Substitutions in a minibinder against a Campylobacter fetus helix-turn-helix domain-containing protein

Target sequence: MKKLTDKELCKITKIPYGTIASWKRSGGYTKDIYLFFKNLDPDFLIENFGSKTPIAPPSEKELASVIGVSTATLYNWYNGKGHRKKLYNFIAQFTAKEILDICAKEKDSVSDKTLSEISKIPYPTLQGWKRRKDRQVLYKLLKSFTQNELPSFFS

Starting binder sequence (66 residues): MTERQKKLKAAITDAIRELKIKVYYLLIVEREARKSGNTSIAEQLKDLLLILRGAQLDLREAKRRI

Folding the sequences together gives this model.
Amino acid sequence: MKKLTDKELCKITKIPYGTIASWKRSGGYTKDIYLFFKNLDPDFLIENFGSKTPIAPPSEKELASVIGVSTATLYNWYNGKGHRKKLYNFIAQFTAKEILDICAKEKDSVSDKTLSEISKIPYPTLQGWKRRKDRQVLYKLLKSFTQNELPSFFS
Amino acid sequence: MTERQKKLKAAITDAIRELKIKVYYLLIVEREARKSGNTSIAEQLKDLLLILRGAQLDLREAKRRI
């Protein structure tokens, strides 16, 4: 399988050449990211990446704002125990725009019992969120996914 | 604030910016892989993205403490 040159990779992905060159020269995770892109099937990249408008960079401030919590609260969940860490990991998989778009559809996919079992959020906690204004978006977001979709976010 | 503190804050700010760039491009690939059914690639990227986003938070906290 023929690997892409750095210039071909940049052309296909619209990643700036300077960014790719910087990743290549770095150590640790940054080098691993570069190698990951270099080892992707070129046909996958061509078919699925190169003509797309880039997604806006994720902002933790925007994420906290759209959820309705402070950035300090989001950081406390990131450092939390039990379901708070899992909750952060769930939220962090989305951009702020994605959360807004998902919630706008107003899906109500699984029971609160099923949601509690999959997410490990205690059932009484979920029931309390229905009455808290600072948890409405979070509750709505969780309820937007099916029983088949939810486990991948909480694994 | 000392000159050493200013340089350290600037270095942390630069590190956060570089992580945002990595997260940005990895997210594009993760979304496209998931959309096209390449779930193995998408799952590997999900784990890496969580690590990188957490690192941004750790760096922001470190900057605040300086």
């Amino acid at each position: 399988m023929k690997k892409l040159t750095d210039k071909e990779l940049c052309k296909i992905t619209k990643i700036p050449y300077g960014t790719i060159a910087s990743w290549k020269r770095s150590g640790g995770y940054t080098k691993d990211i570069y190698l990951f892109f270099k080892n992707l099937d070129p046909d996958f990249l061509i078919e699925n990446f190169g003509s797309k408008t880039p997604i806006a960079p994720p902002s933790e401030k925007e994420l906290a704002s759209v959820i309705g919590v402070s950035t300090a609260t989001l950081y406390n969940w990131y450092n939390g125990k039990g379901h708070r860490k899992k909750l952060y990991n769930f939220i962090a998989q989305f951009t702020a725009k994605e959360i807004l778009d998902i919630c706008a559809k107003e899906k109500d996919s699984v029971s609160d019992k099923t949601l509690s079992e999959i997410s490990k959020i205690p059932y009484p906690t979920l029931q309390g969120w229905k009455r808290r204004k600072d948890r409405q978006v979070l509750y709505k977001l969780l309820k937007s996914f099916t029983q088949n979709e939810l486990p991948s976010f909480f694994s | 604030m000392t000159e050493r503190q200013k340089k350290l804050k600037a270095a942390i700010t630069d590190a956060i910016r570089e992580l945002k760039i990595k997260v940005y491009y990895l997210l594009i690939v993760e979304r496209e892989a998931r959309k096209s059914g390449n779930t193995s690639i998408a799952e590997q990227l999900k784990d890496l993205l969580l690590i990188l986003r957490g690192a941004q938070l750790d760096l922001r906290e470190a900057k605040r403490r300086i």

The site on the target included a hydrophobic face (Phe36, Phe37, Phe44, Phe49) with Tyr29 nearby, a proline-rich loop leading to Glu60, a tyrosine cluster (Tyr75, Tyr78, Tyr88) and accessible backbone from Ala92 to Phe94. The binder met it with two helices. All structures and outcomes described here were computed, and none was measured. Each variant was built on and compared with the parent, the best design up to that point, and every substitution was in the binder.

1. E32L+L48R+L57R. In the starting design, Glu32 of helix 1 lay against target Asn48. On helix 2, Leu48 grazed target Ile33, and Leu57 sat among target Glu60, Tyr75, Tyr78 and Tyr88. All told, the variant was predicted to bind more weakly, and the parent was kept. No reliable model of the complex emerged. Replacing two interface leucines with charged arginines may have cost hydrophobic burial, but the substitutions could not be assessed separately.

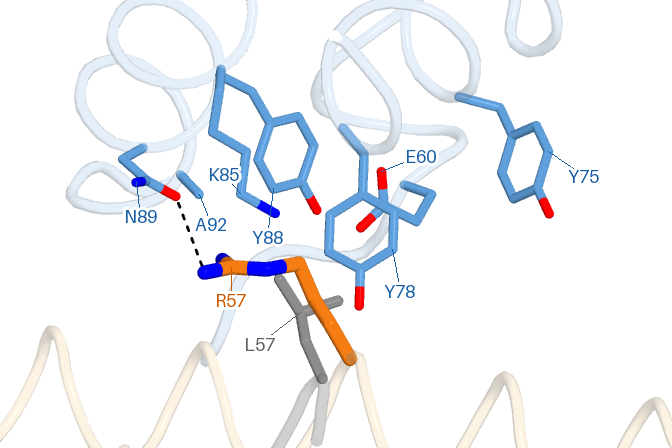
L57R, with the old side chain in gray, the new one in orange, and target residues including Glu60, Tyr75, Tyr78 and Tyr88 in blue. Throughout, dashed lines are the polar contacts of just the one model drawn; the description keeps to bonds found in a majority of the models.

2. K20Q+L45A. Lys20 of helix 1 had marginal contact with target Pro58, as did Leu45 of helix 2 with target Phe36. The resulting design was modelled as a tighter binder and became the parent. Gln20 hydrogen-bonded to the backbone of target Pro57, Ala45 brushed target Ile33, and binder Arg60 came against target Glu60. An amide suits exposed loop backbone, which may explain the gain, although K20Q was not tested alone.

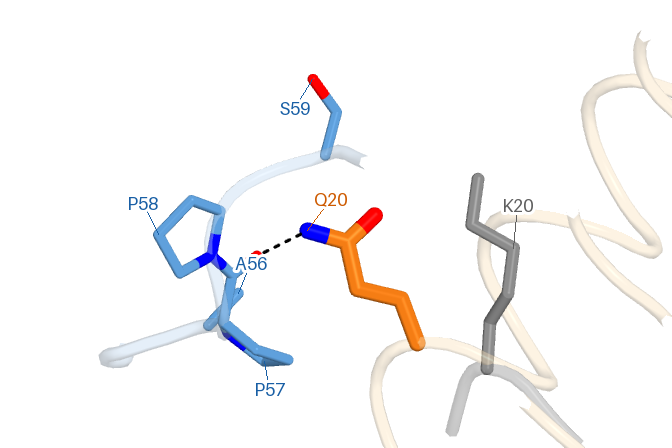
K20Q beside target Ala56, Pro57, Pro58 and Ser59.

3. E43A+E61K. On helix 2, Glu43 had just reached target Ser152 and Ser155, while Glu61 rested on target Tyr75. Predicted binding worsened, and the parent stood. Ala43 had no lasting partner, Lys61 still met target Tyr75, and binder Ile41 lost target Phe36. The lost contacts or the shift toward positive charge could have been responsible.

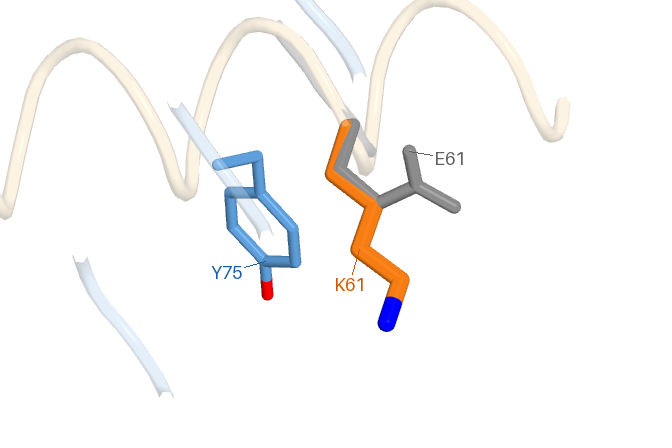
E61K at target Tyr75, with the parent superposed on the variant's pose.

4. Q56I. Gln56 of helix 2 had made only glancing contact with target Glu60. In the prediction, this variant looked like a large step backward, and it was set aside. The binder could not be placed with confidence, and so slight an original contact did not explain so large a loss.

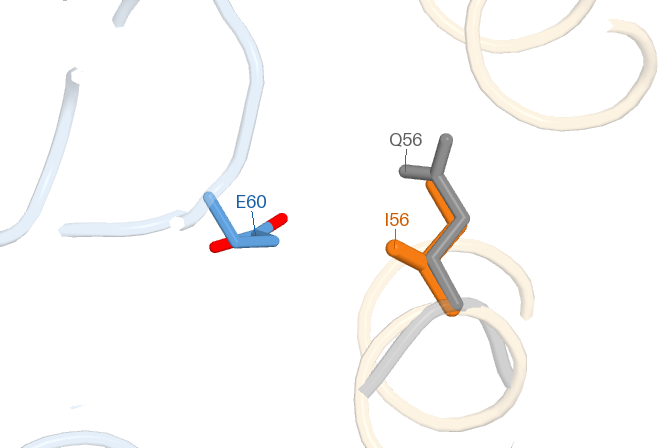
Q56I near target Glu60, with the variant superposed on the parent's pose.

5. Y24A+L27A+A33Q. All three positions lay on helix 1. Tyr24 had hydrogen-bonded to the backbone of target Asn48 and contacted target Phe49, Ile55 and Pro57. Leu27 had skimmed target Pro57, Gln93 and Thr95, and Ala33 had sat against target Phe36. Overall, the variant was expected to bind far more weakly and was dropped. Its placement was uncertain. Removing the aromatic ring, shortening the leucine or pressing a larger polar group against a phenylalanine could each have contributed.

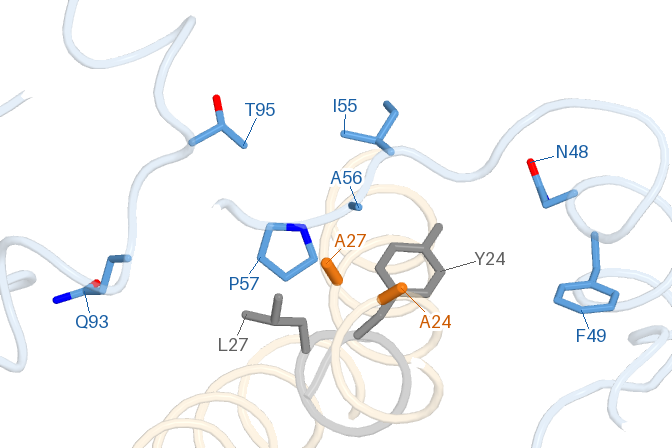
Y24A and L27A with target Asn48, Phe49, Ile55, Pro57, Gln93 and Thr95.

6. E32G+A45K. In this parent, Glu32 lay against target Phe36, Leu40 and Phe44, and Ala45 lightly touched target Ile33. The pair gave a much looser binder by computation and was not retained. No dependable pose was obtained. One possibility was that a long, charged lysine fitted poorly beside the target's hydrophobic face.

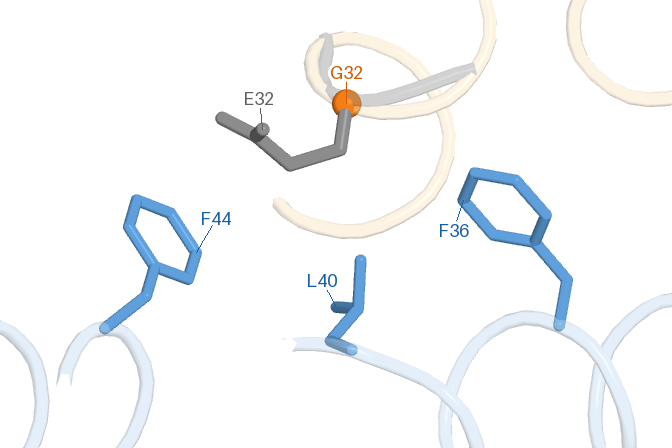
E32G with target Phe36, Leu40 and Phe44, the variant being superposed on the parent's pose.

7. D58I. Asp58 of helix 2 had leaned on target Tyr78 and hydrogen-bonded to it. Computed binding worsened sharply, so the aspartate stayed. The variant yielded no trustworthy complex. Isoleucine has no side-chain acceptor for a tyrosine hydroxyl, which suggested that the polar interaction mattered.

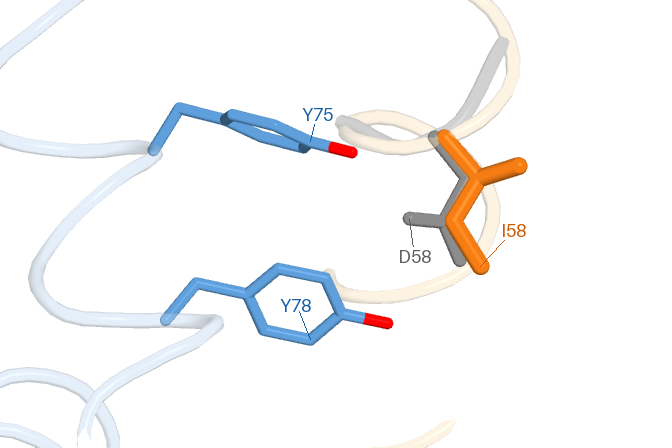
D58I near target Tyr75 and Tyr78, with the variant superposed on the parent's pose.

8. E30L+E32G+Q56I. Glu30 of helix 1 had lacked a consistent partner, Glu32 had lain on target Phe36, Leu40 and Phe44, and Gln56 had grazed target Glu60. The variant looked like a large improvement in predicted binding and became the parent. Leu30 met target Gln93, Ile56 settled against target Glu60, and Gly32 only skimmed target Phe44 and Asn48. Binder Tyr24 gained target Pro58 and binder Leu27 gained target Gln93 and Phe94, while binder Leu50 lost target Ala92. Q56I alone, and E32G with A45K, had fared much worse than the same parent, so the benefit probably came from Leu30 or from the combination. Shedding two carboxylates may have let helix 1 seat better on a largely nonpolar surface.

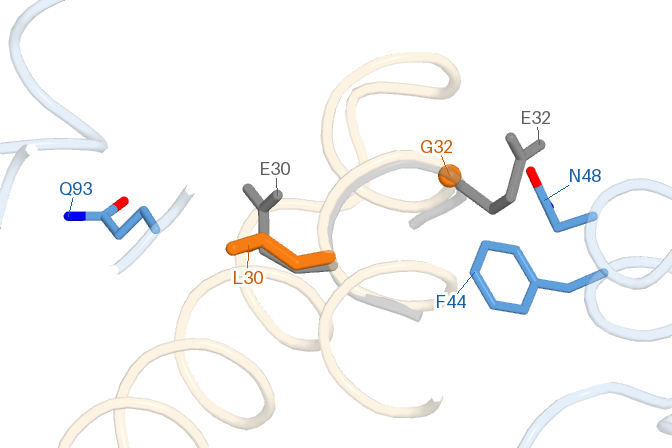
E32G and E30L with target Phe44, Asn48 and Gln93, the parent being superposed on the variant's pose.

9. L50F+G54L+L57A. Along helix 2, Leu50 had contacted target Asn89, the Gly54 backbone had hydrogen-bonded to target Tyr78, and Leu57 had nestled between target Glu60 and the tyrosine cluster. Taken together, the substitutions were predicted to weaken binding and were discarded. Phe50 kept its partner and Leu54 lay on target Tyr78, but Ala57 reached only that same tyrosine. Despite new contacts at target Tyr29 and Glu60, binder Lys46 and Arg53 lost hydrogen bonds to the target backbone at Ser155 and Phe94. Bulk added at position 54 apparently did not make up for bulk removed at 57.

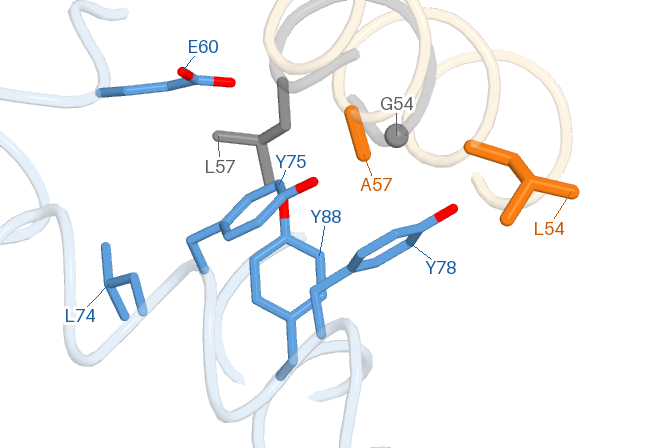
L57A and G54L among target Glu60, Leu74, Tyr75, Tyr78 and Tyr88.

10. I28A+L57R+D58E. Ile28 of helix 1 had rested on target Asn48 and Phe49, Leu57 had contacted target Glu60 and the tyrosine cluster, and Asp58 had lain hydrogen-bonded against target Tyr78. The result was modelled as a far looser binder than the parent and was not kept. Arg57 formed a salt bridge with target Glu60 but left target Tyr88. Glu58 retained only the hydrogen bond, Ala28 retained only target Phe49, and binder Ile56 parted from target Glu60. The new ion pair seemingly could not offset the reduced packing.

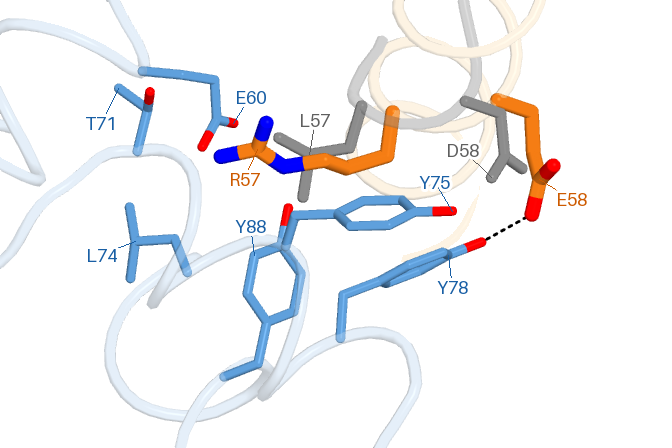
L57R and D58E with target Glu60, Tyr75, Tyr78 and Tyr88.

11. L27E+I28A+I41M. Leu27 had contacted target Gln93 and Phe94, Ile28 target Asn48 and Phe49, and Ile41 of helix 2 target Phe36 and Leu40. Predicted affinity fell steeply, leaving the parent in place. Glu27 moved to target Thr95, Ala28 again kept only target Phe49, and Met41 lay on target Leu40 and Phe44. Binder Tyr25, Ala33 and Arg34 also lost contacts. Removing adjacent hydrophobic side chains may have loosened helix 1. I28A had now appeared in two large losses, though never alone.

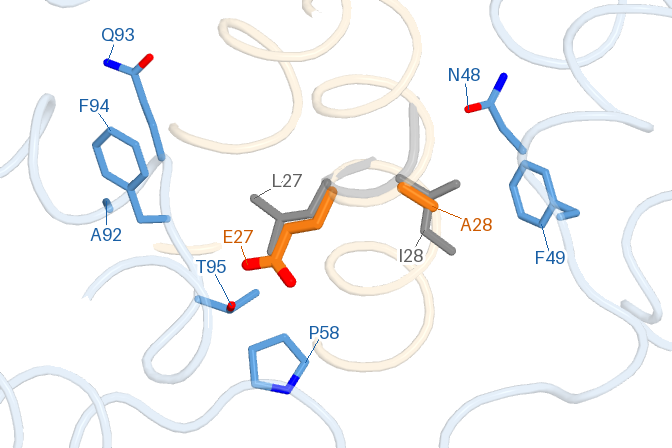
L27E and I28A with target Asn48, Phe49, Gln93, Phe94 and Thr95.

12. Q20R+L27Q. Gln20 had touched target Pro57 and hydrogen-bonded to target Glu60, while Leu27 had lain on target Gln93 and Phe94. Predicted binding looked essentially unchanged, and the parent was retained. Arg20 ran along target Pro57 and Ser59, bonded to the target Pro58 backbone and formed a salt bridge with target Glu60. Gln27 bonded to the target Phe94 backbone. These polar interactions may merely have repaid desolvation and the lost leucine packing.

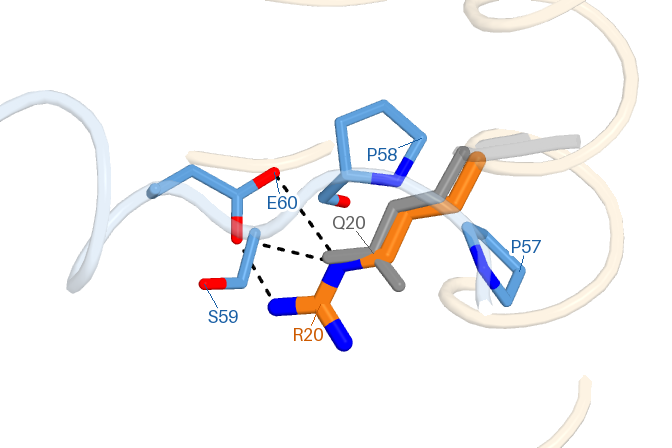
Q20R alongside target Pro57, Pro58, Ser59 and Glu60.

13. I41L+Q44R+L52F. On helix 2, Ile41 had met target Phe36 and Leu40, Gln44 target Phe36, and Leu52 target Ile33. On balance, the variant was computed to bind about as well as the parent and was not adopted. Each new side chain kept the old partners, with Leu41 adding target Phe44 and Phe52 adding target Tyr29. Losses on helix 1, including binder Leu27 with target Phe94 and binder Ala33 with target Phe44, may have cancelled these additions.

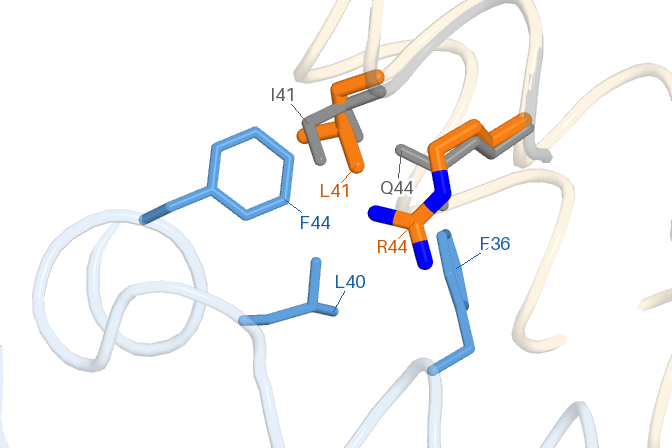
I41L and Q44R with target Phe36, Leu40 and Phe44.

14. R17I+K46Q. Arg17 of helix 1 had made no persistent contact. Lys46 of helix 2 had lain against target Gln93 and hydrogen-bonded to target Ser152 and Ser155. The design was predicted to be about as tight a binder as the parent, which was kept. Ile17 likewise found no partner, and Gln46 retained only target Gln93. The lysine's hydrogen bonds probably contributed little, perhaps because they were made to the end of the target chain.

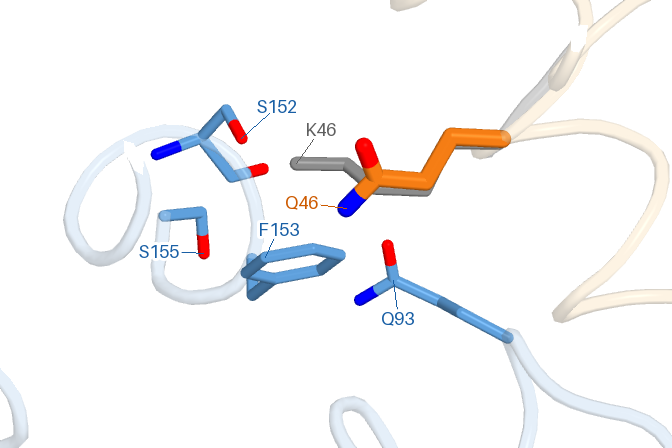
K46Q with target Gln93, Ser152, Phe153 and Ser155.

15. L19D. Leu19 of helix 1 had not engaged the target consistently. Modelled binding improved, and the variant became the parent. Asp19 lay against target Tyr29 and hydrogen-bonded to it. Binder Leu52 also reached that ring, and the backbones of binder Arg53 and Gly54 bonded to target Tyr88, although some packing on the target's proline-rich loop was lost. The carboxylate probably supplied an acceptor for the tyrosine hydroxyl and may have adjusted the seating of both helices.

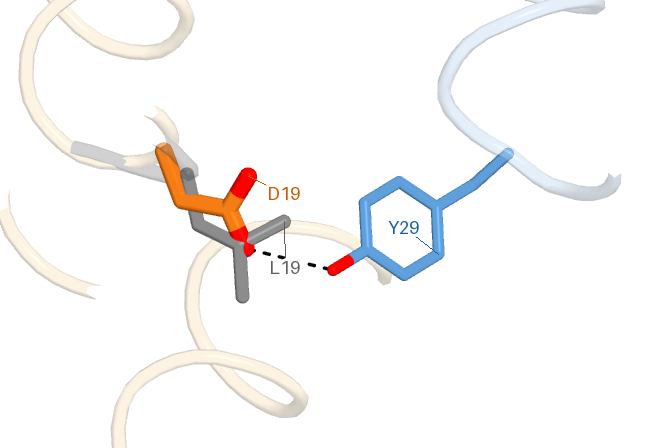
L19D beside target Tyr29.

16. Q20H+R34Y+L49H. Gln20 had hydrogen-bonded to target Glu60 and the target Pro58 backbone. Arg34 of helix 1 had bonded to target Gln93 and rested on target Phe153, and Leu49 of helix 2 had contacted target Gln93. By computation the variant looked like a step backward, and it was not carried forward. Tyr34 preserved the arginine's contacts, His49 shifted to target Ala92, and His20 lay on target Pro57 without the glutamine's hydrogen bonds. Binder Arg53 gained a salt bridge with target Glu60 but lost its bond to target Phe94, and the binder's backbone bonds to target Tyr88 disappeared. The lost hydrogen bonds were a plausible cause.

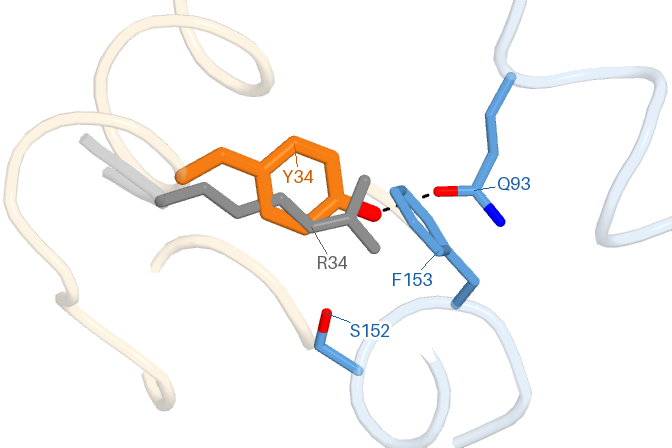
R34Y with target Gln93, Ser152 and Phe153.

The best design overall was variant 15, which carried L19D+K20Q+E30L+E32G+L45A+Q56I. It was predicted to bind far better than the starting design, and its interface was modelled with confidence.

Final binder sequence: MTERQKKLKAAITDAIREDQIKVYYLLIVLRGARKSGNTSIAEQAKDLLLILRGAILDLREAKRRI

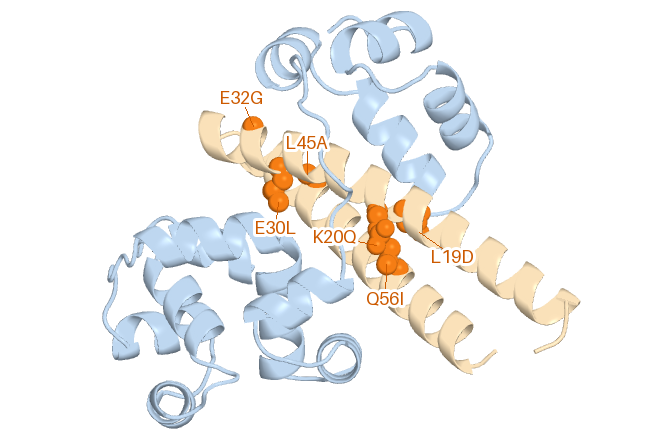
The whole final complex, with the target in pale blue, the binder in pale orange and the side chains that differ from the start as orange spheres.

The predictions favored a binder that covered the target's hydrophobic face with largely nonpolar side chains, here Tyr25, Leu26, Ile28, Val29, Ile41 and Leu48, with small alanines at positions 33 and 45. Leucine at binder position 57 suited the target's tyrosine cluster. Leu30, Gly32 and Ile56 were favored as a set.

Around this core, the predictions favored short hydrogen-bond acceptors facing tyrosines: binder Asp19 at target Tyr29 and binder Asp58 at target Tyr78, each supported by a single substitution. Binder position 20 accepted glutamine or arginine, both able to bond to the target's loop backbone and Glu60. Binder Arg31 and Arg53 held the target backbone from Ala92 to Phe94, but were never varied. Binder positions 17, 44, 46 and 52 tolerated the changes tried.

The predictions argued against isoleucine at binder position 58 and against Q56I on its own. Less certainly, since these came only in combinations, they disfavored shortening Tyr24, Ile28 or Leu57, introducing charge at positions 27, 45, 48 or 57, and giving up close packing for an added salt bridge.